Our target was a DUF4143 domain-containing protein from Euryarchaeota.

Target sequence: MKKFSGRVQDIGHDAENVAFLHCLIESSKDPLGKIFYWYDKNKNEVDIVMSYQSKLVPIEVKYRNSIGMKDLKGLVNFCKNYGIQSAFVVTKSMLEEKYVDDVKITFIPLWLFLLAY

Starting minibinder: MSLLERLLALLGIEVVSRDGDIRTLRFDLNKPYNNLDVALYLRRYRDDDGEFVVVDYVLRGDYVYVIYRRIA

Co-folded model of the target and the binder:
């Protein structure tokens, strides 16, 4: 059994890669499913947007213990621009739900995201 | 308690309910838990009575209760 390890910066990249691979596998269970990276001209980004069963699920990966509102800017902008009402932030340990401008943001640790979704 | 269940308990993971087609595992959020491989193996839970997959989770205090339903 291989464990993910490394320096703090390397751990963040590993977490993004693990979450991306997981979403790729899960999206492939829908023949029309797909996954992409999103960015706009204002430098907003969303790491993973999963298209599954005609719904878009935006997912940001912030594998750390501290996540502020500035970290959610790209995610919230995406949701507002495309009329999306629910999104995930995959975290190191944070587990909660918050509403930002009527968008439900689910903060979920990577281990639980992989286990449950 | 099986060997797997003993090993899981050392990681802060306990089987807290065996109710027919349902199993509930309790994850202790206060233990340093960074073993993603164990989480991936636990997408399917197997015991002497059957095989189960994750269907839900509930946060209660410092624990997450992960709920499994039988598939075999």
């Amino acid at each position: 059994m291989k464990k993910f390890s490394g320096r703090v910066q390397d751990i963040g990249h590993d977490a993004e890669n693990v979450a991306f691979l997981h979403c790729l596998i899960e999206s492939s269970k829908d023949p029309l499913g797909k996954i992409f990276y999103w960015y706009d001209k204002n430098k907003n980004e969303v790491d993973i947007v999963m298209s599954y069963q005609s719904k878009l699920v935006p997912i940001e990966v912030k594998y750390r213990n501290s996540i502020g509102m500035k970290d959610l800017k790209g995610l919230v902008n995406f949701c507002k621009n495309y009329g999306i009402q629910s999104a995930f932030v995959v975290t190191k340990s944070m587990l909660e739900e918050k509403y930002v401008d009527d968008v439900k943001i689910t903060f979920i640790p990577l281990w639980l995201f992989l286990l449950a979704y | 308690m099986s060997l797997l269940e003993r090993l899981l308990a050392l990681l802060g993971i306990e089987v807290v309910s065996r109710d027919g087609d349902i199993r509930t595992l309790r994850f202790d959020l206060n233990k340093p838990y960074n073993n993603l491989d164990v989480a991936l193996y636990l997408r399917r839970y197997r015991d002497d009575d059957g095989e189960f997959v994750v269907v839900d989770y509930v946060l209660r205090g410092d624990y997450v209760y992960v709920i499994y339903r039988r598939i075999a």

Every structure and every effect on binding here was computed, not measured.

## Design 1

We began with L to P at position 59, in the binder's fourth strand, where leucine rested against the target's L95. All told, the variant was predicted to bind more strongly, and it became the running best.

Proline kept that contact, while the binder's L29 also reached L95 and its N35 gained a hydrogen bond to the target's Y63. Some packing was lost elsewhere, so the benefit may have come from a resettling of the interface.

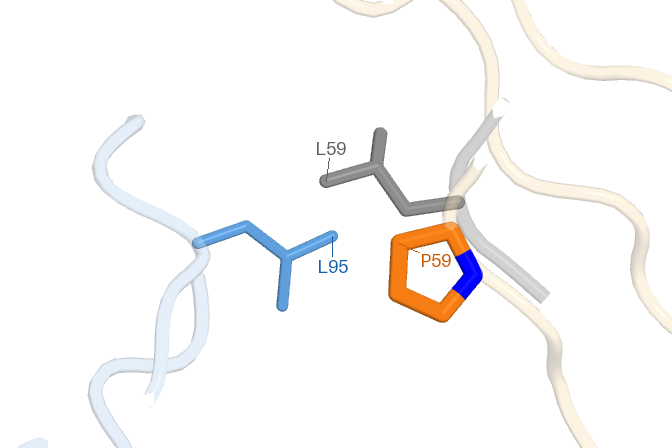
L to P at position 59 beside the target's L95, with the old side chain gray, the new one orange and the target blue. Dashes in these pictures mark polar contacts in a single prediction; some don't hold up in repeat predictions, and the text doesn't count them.

## Design 2

Next came Y to E at position 33, N to G at position 34 and L to T at position 36. The tyrosine, in a loop, lay against the target's W111, the asparagine had no steady partner, and the leucine, in the second helix, met the target's V18.

Following these mutations, predicted binding was greatly reduced, with no reliable placement of the binder. We could not single out a cause.

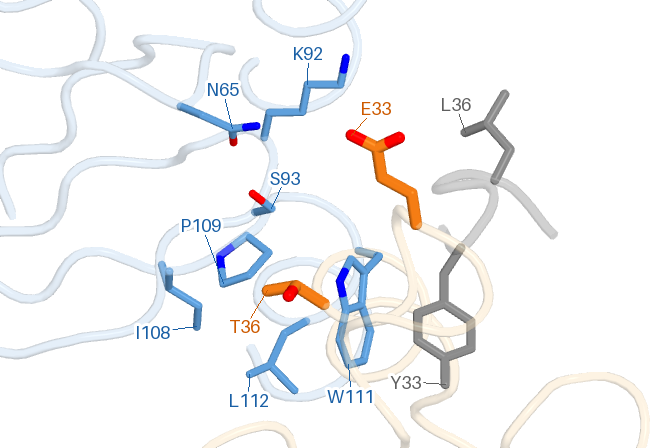
L to T at position 36 and Y to E at position 33, overlaid on the earlier pose near the target's K92, P109 and W111.

## Design 3

This design combined L to K at position 29, N to D at position 35 and D to I at position 56. On the target, the leucine touched L95, and the asparagine hydrogen-bonded to Y63 and the W111 backbone. The aspartate, in the fourth strand, had no lasting contact.

In summary, the prediction was a setback. The binder's D35 preserved the hydrogen bonds, but its new lysine only grazed the target's L95, suggesting that charge suited this greasy spot poorly.

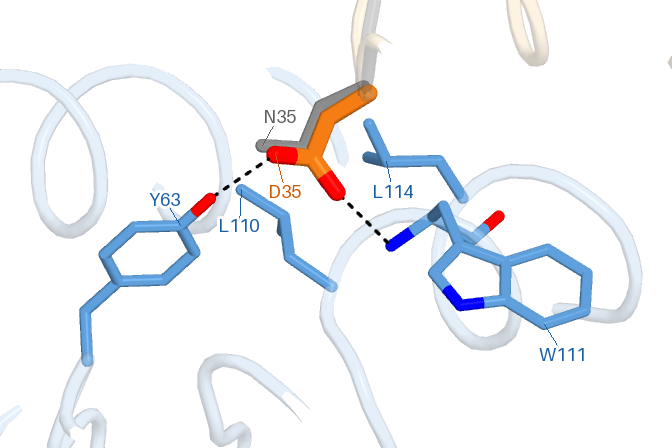
N to D at position 35, with the target's Y63, L110, W111 and L114.

## Design 4

Here we had F to Y at position 27, Y to F at position 33 and Y to G at position 68. The phenylalanine, in the second strand, lay against the target's W111 and L115. The loop tyrosine shared W111, and the fifth-strand tyrosine brushed L115.

Judged against the running best, the trio gave sharply diminished binding in the prediction. Without a trustworthy complex, the contacts could not tell us why.

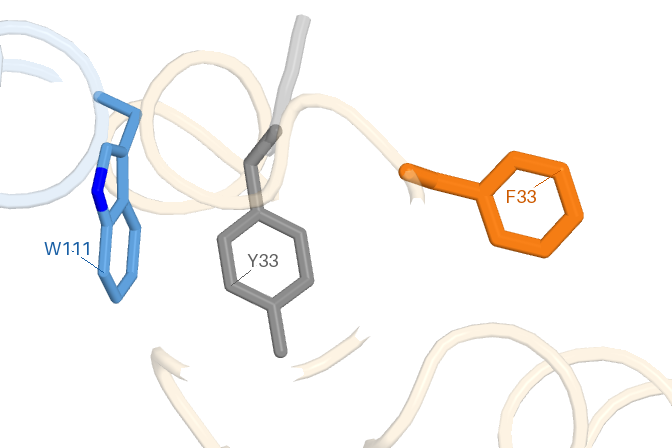
Y to F at position 33, overlaid on the earlier pose beside the target's W111.

## Design 5

Then came N to G at position 34 alone, at a loop residue with no steady hold on the target. So, against the running best, this variant was predicted to bind far more weakly, and its placement was uncertain.

No lost contact at that position explained this. Glycine frees the backbone, which perhaps unsettled this particular version of the loop.

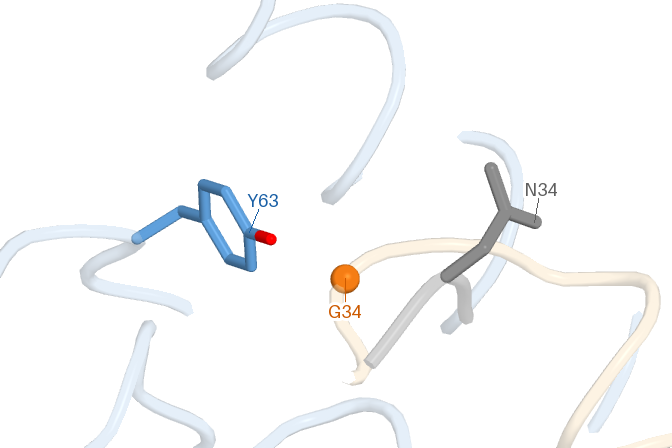
N to G at position 34, overlaid on the earlier pose near the target's Y63.

## Design 6

The mutations were V to L at position 15, N to Q at position 35 and L to T at position 36. The first-strand valine had no regular partner, the asparagine engaged the target's Y63, L110 and W111, and the leucine touched its V18.

Owing to these changes, the modelled complex weakened severely and had no dependable arrangement. The longer glutamine may have disturbed the asparagine's hydrogen bonds, though its effect was not isolated.

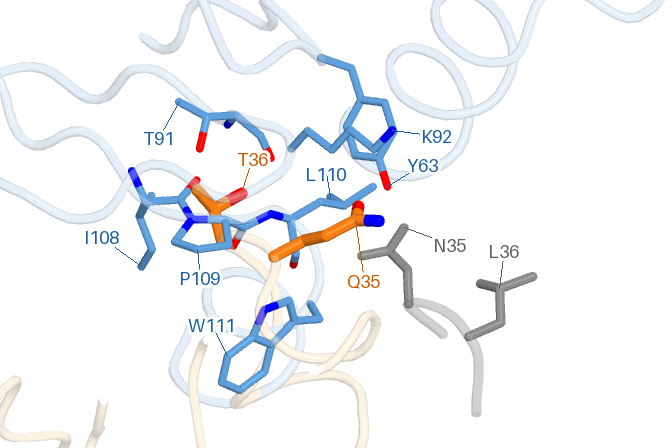
N to Q at position 35 and L to T at position 36, overlaid on the earlier pose near the target's Y63, L110 and W111.

## Design 7

Next were L to F at position 29, Y to E at position 33 and V to G at position 64. The leucine touched the target's L95, the tyrosine its W111, and the fifth-strand valine both.

All told, the variant was expected to bind much more weakly, and no convincing complex emerged. Disturbing several hydrophobic contacts around one patch may have been too costly.

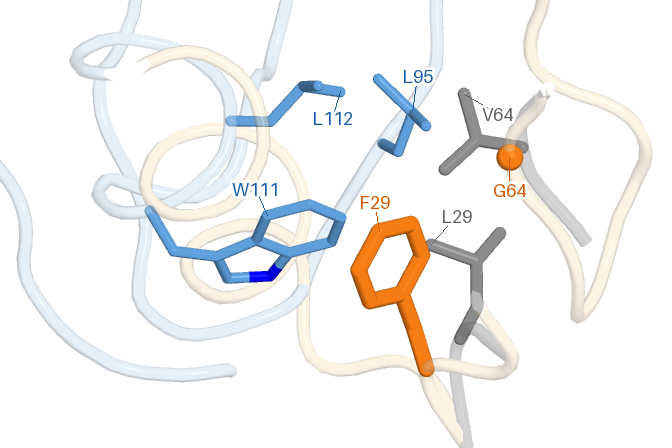
V to G at position 64 and L to F at position 29, overlaid on the earlier pose with the target's L95, W111 and L112.

## Design 8

This one carried Y to F at position 33, L to M at position 42 and Y to V at position 68. The first residue leaned on the target's W111, while the others only skimmed its L115.

Following these mutations, computed binding fell steeply, leaving the pose unresolved. Phenylalanine at position 33 was shared with design 4, which made it a suspect without proving anything.

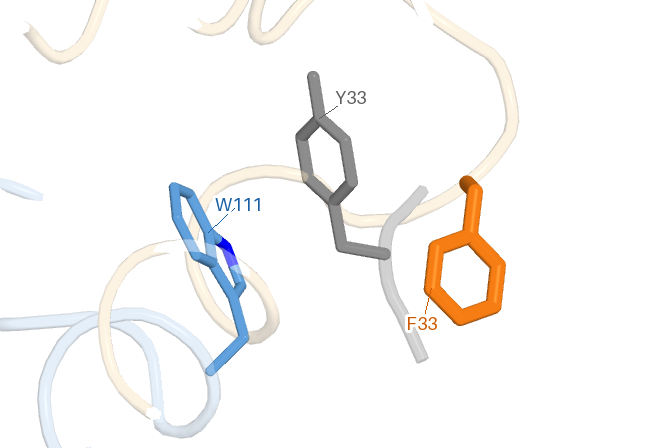
Y to F at position 33, superimposed on the earlier pose with the target's W111.

## Design 9

We then saw P to M at position 32, a loop site without a consistent target contact. The predicted verdict was a major setback, with no secure placement of the binder.

Proline restricts the backbone, and the loop as it then stood may have depended on that restraint.

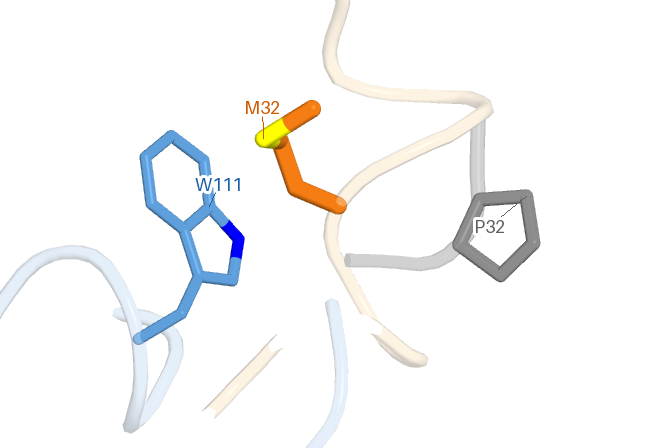
P to M at position 32, near the target's W111.

## Design 10

Now came V to W at position 38, R to W at position 43 and Y to W at position 57. From the second helix, the valine touched the target's W111 and L115, and the arginine formed a salt bridge with its E26. The fourth-strand tyrosine nestled among the target's I108, L112, A116 and Y117.

Judged against the running best, predicted binding was greatly diminished, and no clear pose emerged. Tryptophan could not replace the salt bridge, and so much bulk probably crowded the interface.

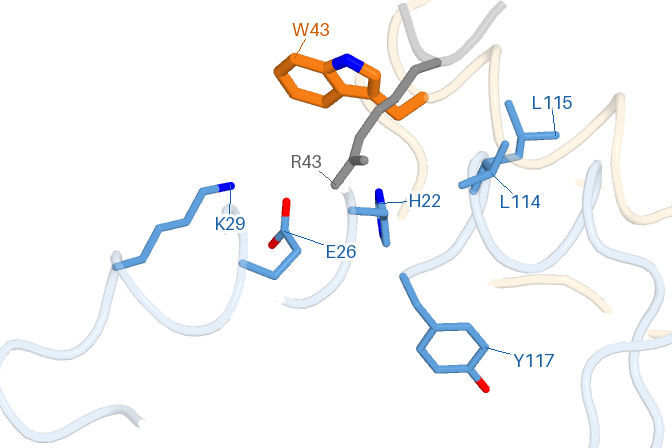
R to W at position 43, overlaid on the earlier pose near the target's E26, K29 and L114.

## Design 11

Y to R at position 57 replaced just that tyrosine, which added a hydrogen bond with the target's Y117 to its packing. So, beside the running best, the variant was predicted to bind far more weakly, without a credible pose.

A flexible, charged side chain was probably a poor substitute for a ring in this largely hydrophobic site.

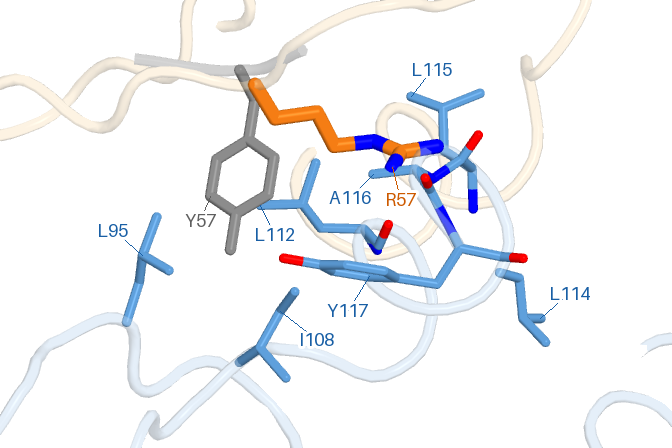
Y to R at position 57, overlaid on the earlier pose among the target's I108, L112, A116 and Y117.

## Design 12

Y to D at position 33 exchanged the ring beside the target's W111 for a short acid. Owing to this mutation, the predicted complex weakened drastically, and its geometry became uncertain.

Presumably aspartate gave up the aromatic packing and found nothing to compensate.

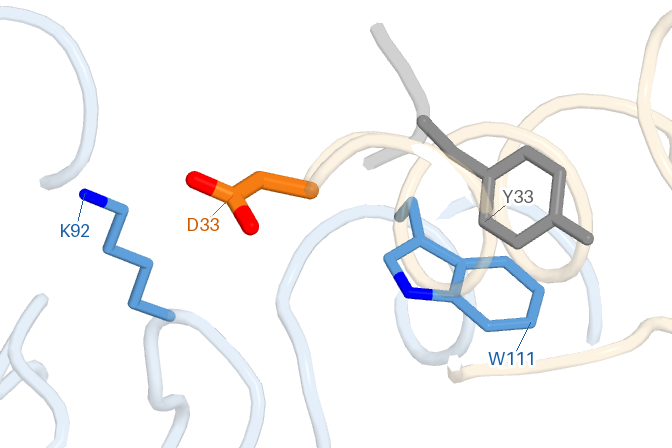
Y to D at position 33, overlaid on the earlier pose near the target's K92 and W111.

## Design 13

This design joined L to M at position 29, Y to E at position 33 and N to G at position 34. The leucine touched the target's L95, the tyrosine its W111, and the asparagine nothing steadily. In summary, the prediction was an improvement, and all three mutations entered the running best.

Methionine kept the target's L95, and glutamate formed a salt bridge with its K92. The binder's N35 lost its hydrogen bonds, while its L36 and A39 settled against the target's W111.

Remember that the same glutamate and glycine had fared badly in design 2, which had leucine at position 29 and threonine at 36. Glycine alone had also hurt. The loop residues apparently worked as a set, perhaps with flexible methionine allowing the shift that brought the charges together.

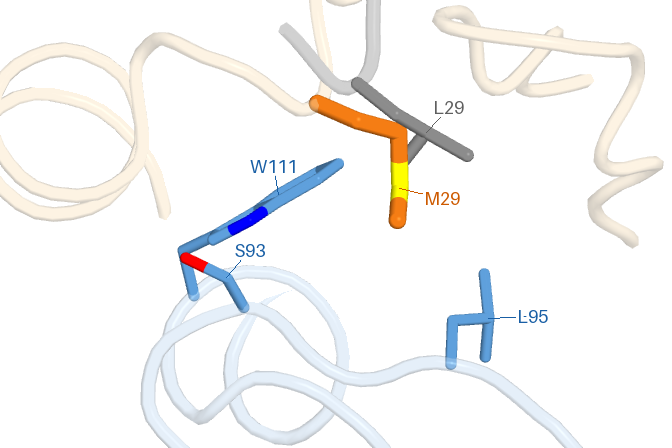
L to M at position 29, with the target's S93, L95 and W111.

## Design 14

Next came P to M at position 32, N to Q at position 35 and L to T at position 36. On the target, the proline now grazed K92, S93 and W111, the asparagine touched W111, and the leucine met L110 and W111. Judged against the running best, these mutations improved predicted binding, and they were carried forward.

Methionine lay against the target's W111, which glutamine only brushed, and threonine met its L110 and L114. The binder's E33 added packing to its salt bridge. Each mutation had appeared in a losing design, so the remodelled loop probably changed what these positions could accept.

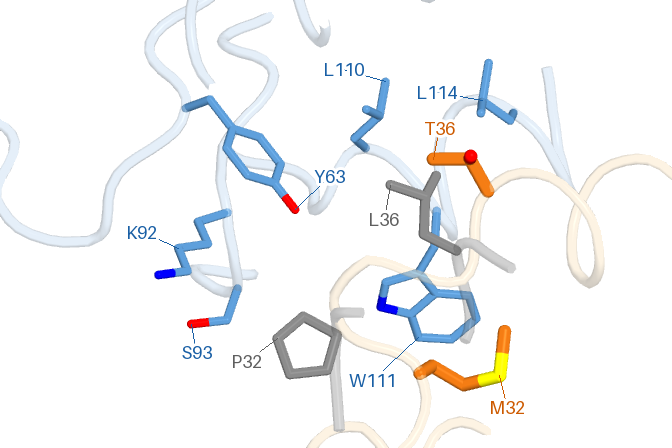
L to T at position 36 and P to M at position 32, with the target's K92, L110, W111 and L114.

## Design 15

G to L at position 34 put a side chain where glycine had just skimmed the target's Y63. So, compared with the running best, the variant was predicted to bind much more weakly.

Leucine found no steady partner. Despite some new contacts elsewhere, the binder's E33 lost the target's K92, and its M29 moved from the target's L95 to W111. Glycine had probably permitted the loop shape that supported the salt bridge.

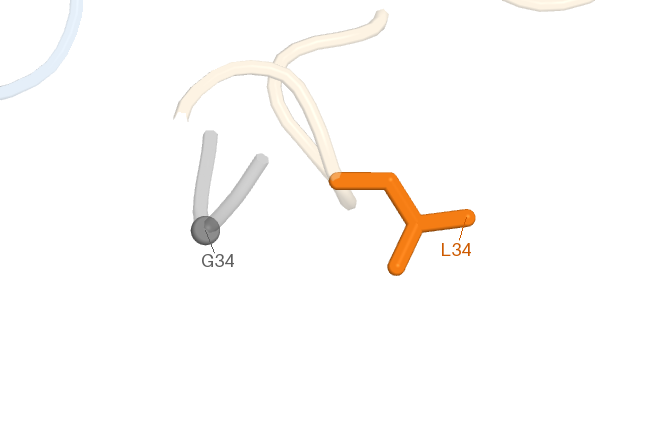
G to L at position 34, with the old binder overlaid on the new pose and no target residue close enough to draw.

## Design 16

F to I at position 27 changed the second-strand ring that spanned the target's W111 and L115. Owing to this mutation, the modelled complex weakened.

Isoleucine retained W111 but lost L115. The binder's L42 picked up that target leucine, yet this apparently did not make up for the ring's reach.

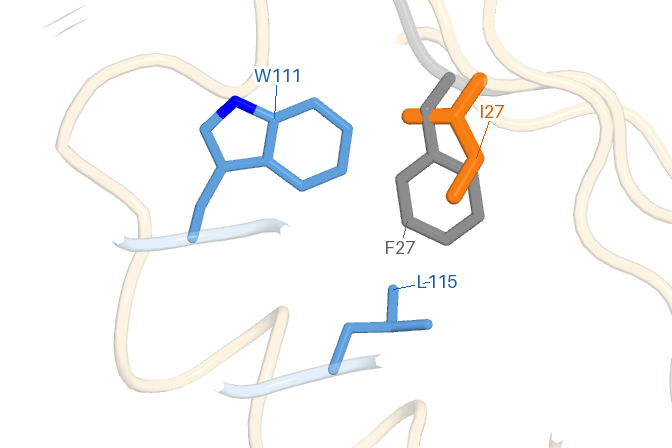
F to I at position 27, with the target's W111 and L115.

## Design 17

Here the mutations were E to Y at position 33, R to Q at position 43 and Y to I at position 57. The glutamate paired with the target's K92, the arginine with its E26, and the tyrosine contacted its L112, A116 and Y117.

All told, the variant was predicted to bind far more weakly, with no reliable pose. Removing the charge pairs along with the tyrosine's hydrogen bond was a plausible cause, though we could not divide the blame.

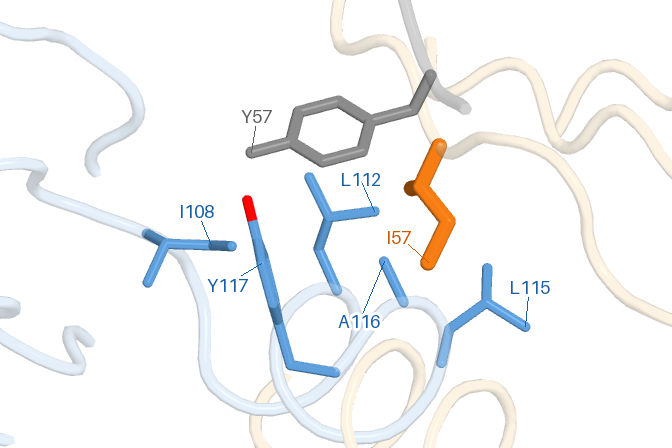
Y to I at position 57, overlaid on the earlier pose near the target's L112, A116 and Y117.

## Design 18

R to Q at position 43 then came alone. Besides pairing with the target's E26, the arginine hydrogen-bonded to its L114 backbone, touched its L115 and sat near its like-charged K29.

Following this mutation, predicted binding was greatly reduced, and the binder could not be placed with confidence. Arginine's charge and reach seemed to outweigh any repulsion from the nearby lysine.

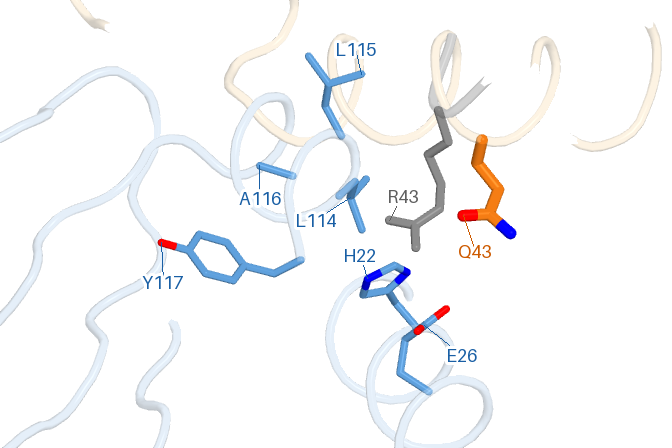
R to Q at position 43, overlaid on the earlier pose near the target's E26, L114 and L115.

## What the predictions favored

The best overall was design 14, with a confidently modelled interface and far better predicted binding than the start. It carried the new residues M29, M32, E33, G34, Q35, T36 and P59.

Final sequence: MSLLERLLALLGIEVVSRDGDIRTLRFDMNKMEGQTDVALYLRRYRDDDGEFVVVDYVPRGDYVYVIYRRIA

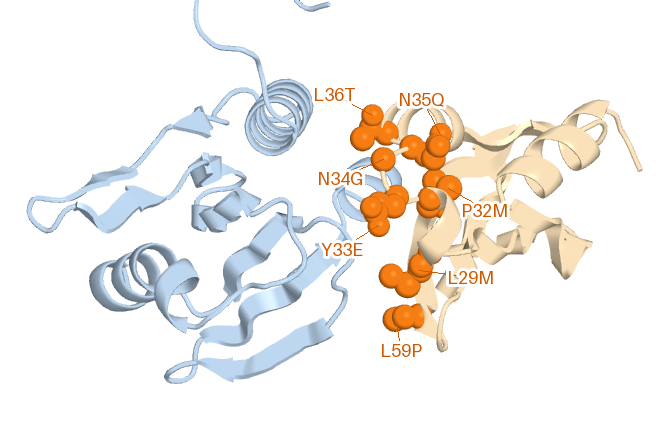
The whole final complex, with the target pale blue, the binder pale orange and side chains that differ from the start as orange spheres.

So what did this target want? The predictions favored hydrophobic cover for its L95 and its helical stretch from L110 to A116. The binder supplied this through F27, M29, M32 and P59, supported by T36, A39, L40, V54, V64 and V66. Aromatic rings were preferred at two binder sites: phenylalanine at 27, spanning the target's W111 and L115, and tyrosine at 57, which both packed and hydrogen-bonded to the target's Y117.

Around that patch, the predictions favored complementary charges, with binder R43 facing target E26 and binder E33 facing target K92. The latter pair came with methionine at 29 and seemed to need glycine at 34.

The changes to avoid in the binder were a neutral residue at 43, arginine at 57, a smaller side chain at 27 and bulk at 34 in the final loop. Above all, the predictions favored treating positions 29 to 36 as a unit, because mutations that hurt alone belonged to better designs once their neighbors had changed.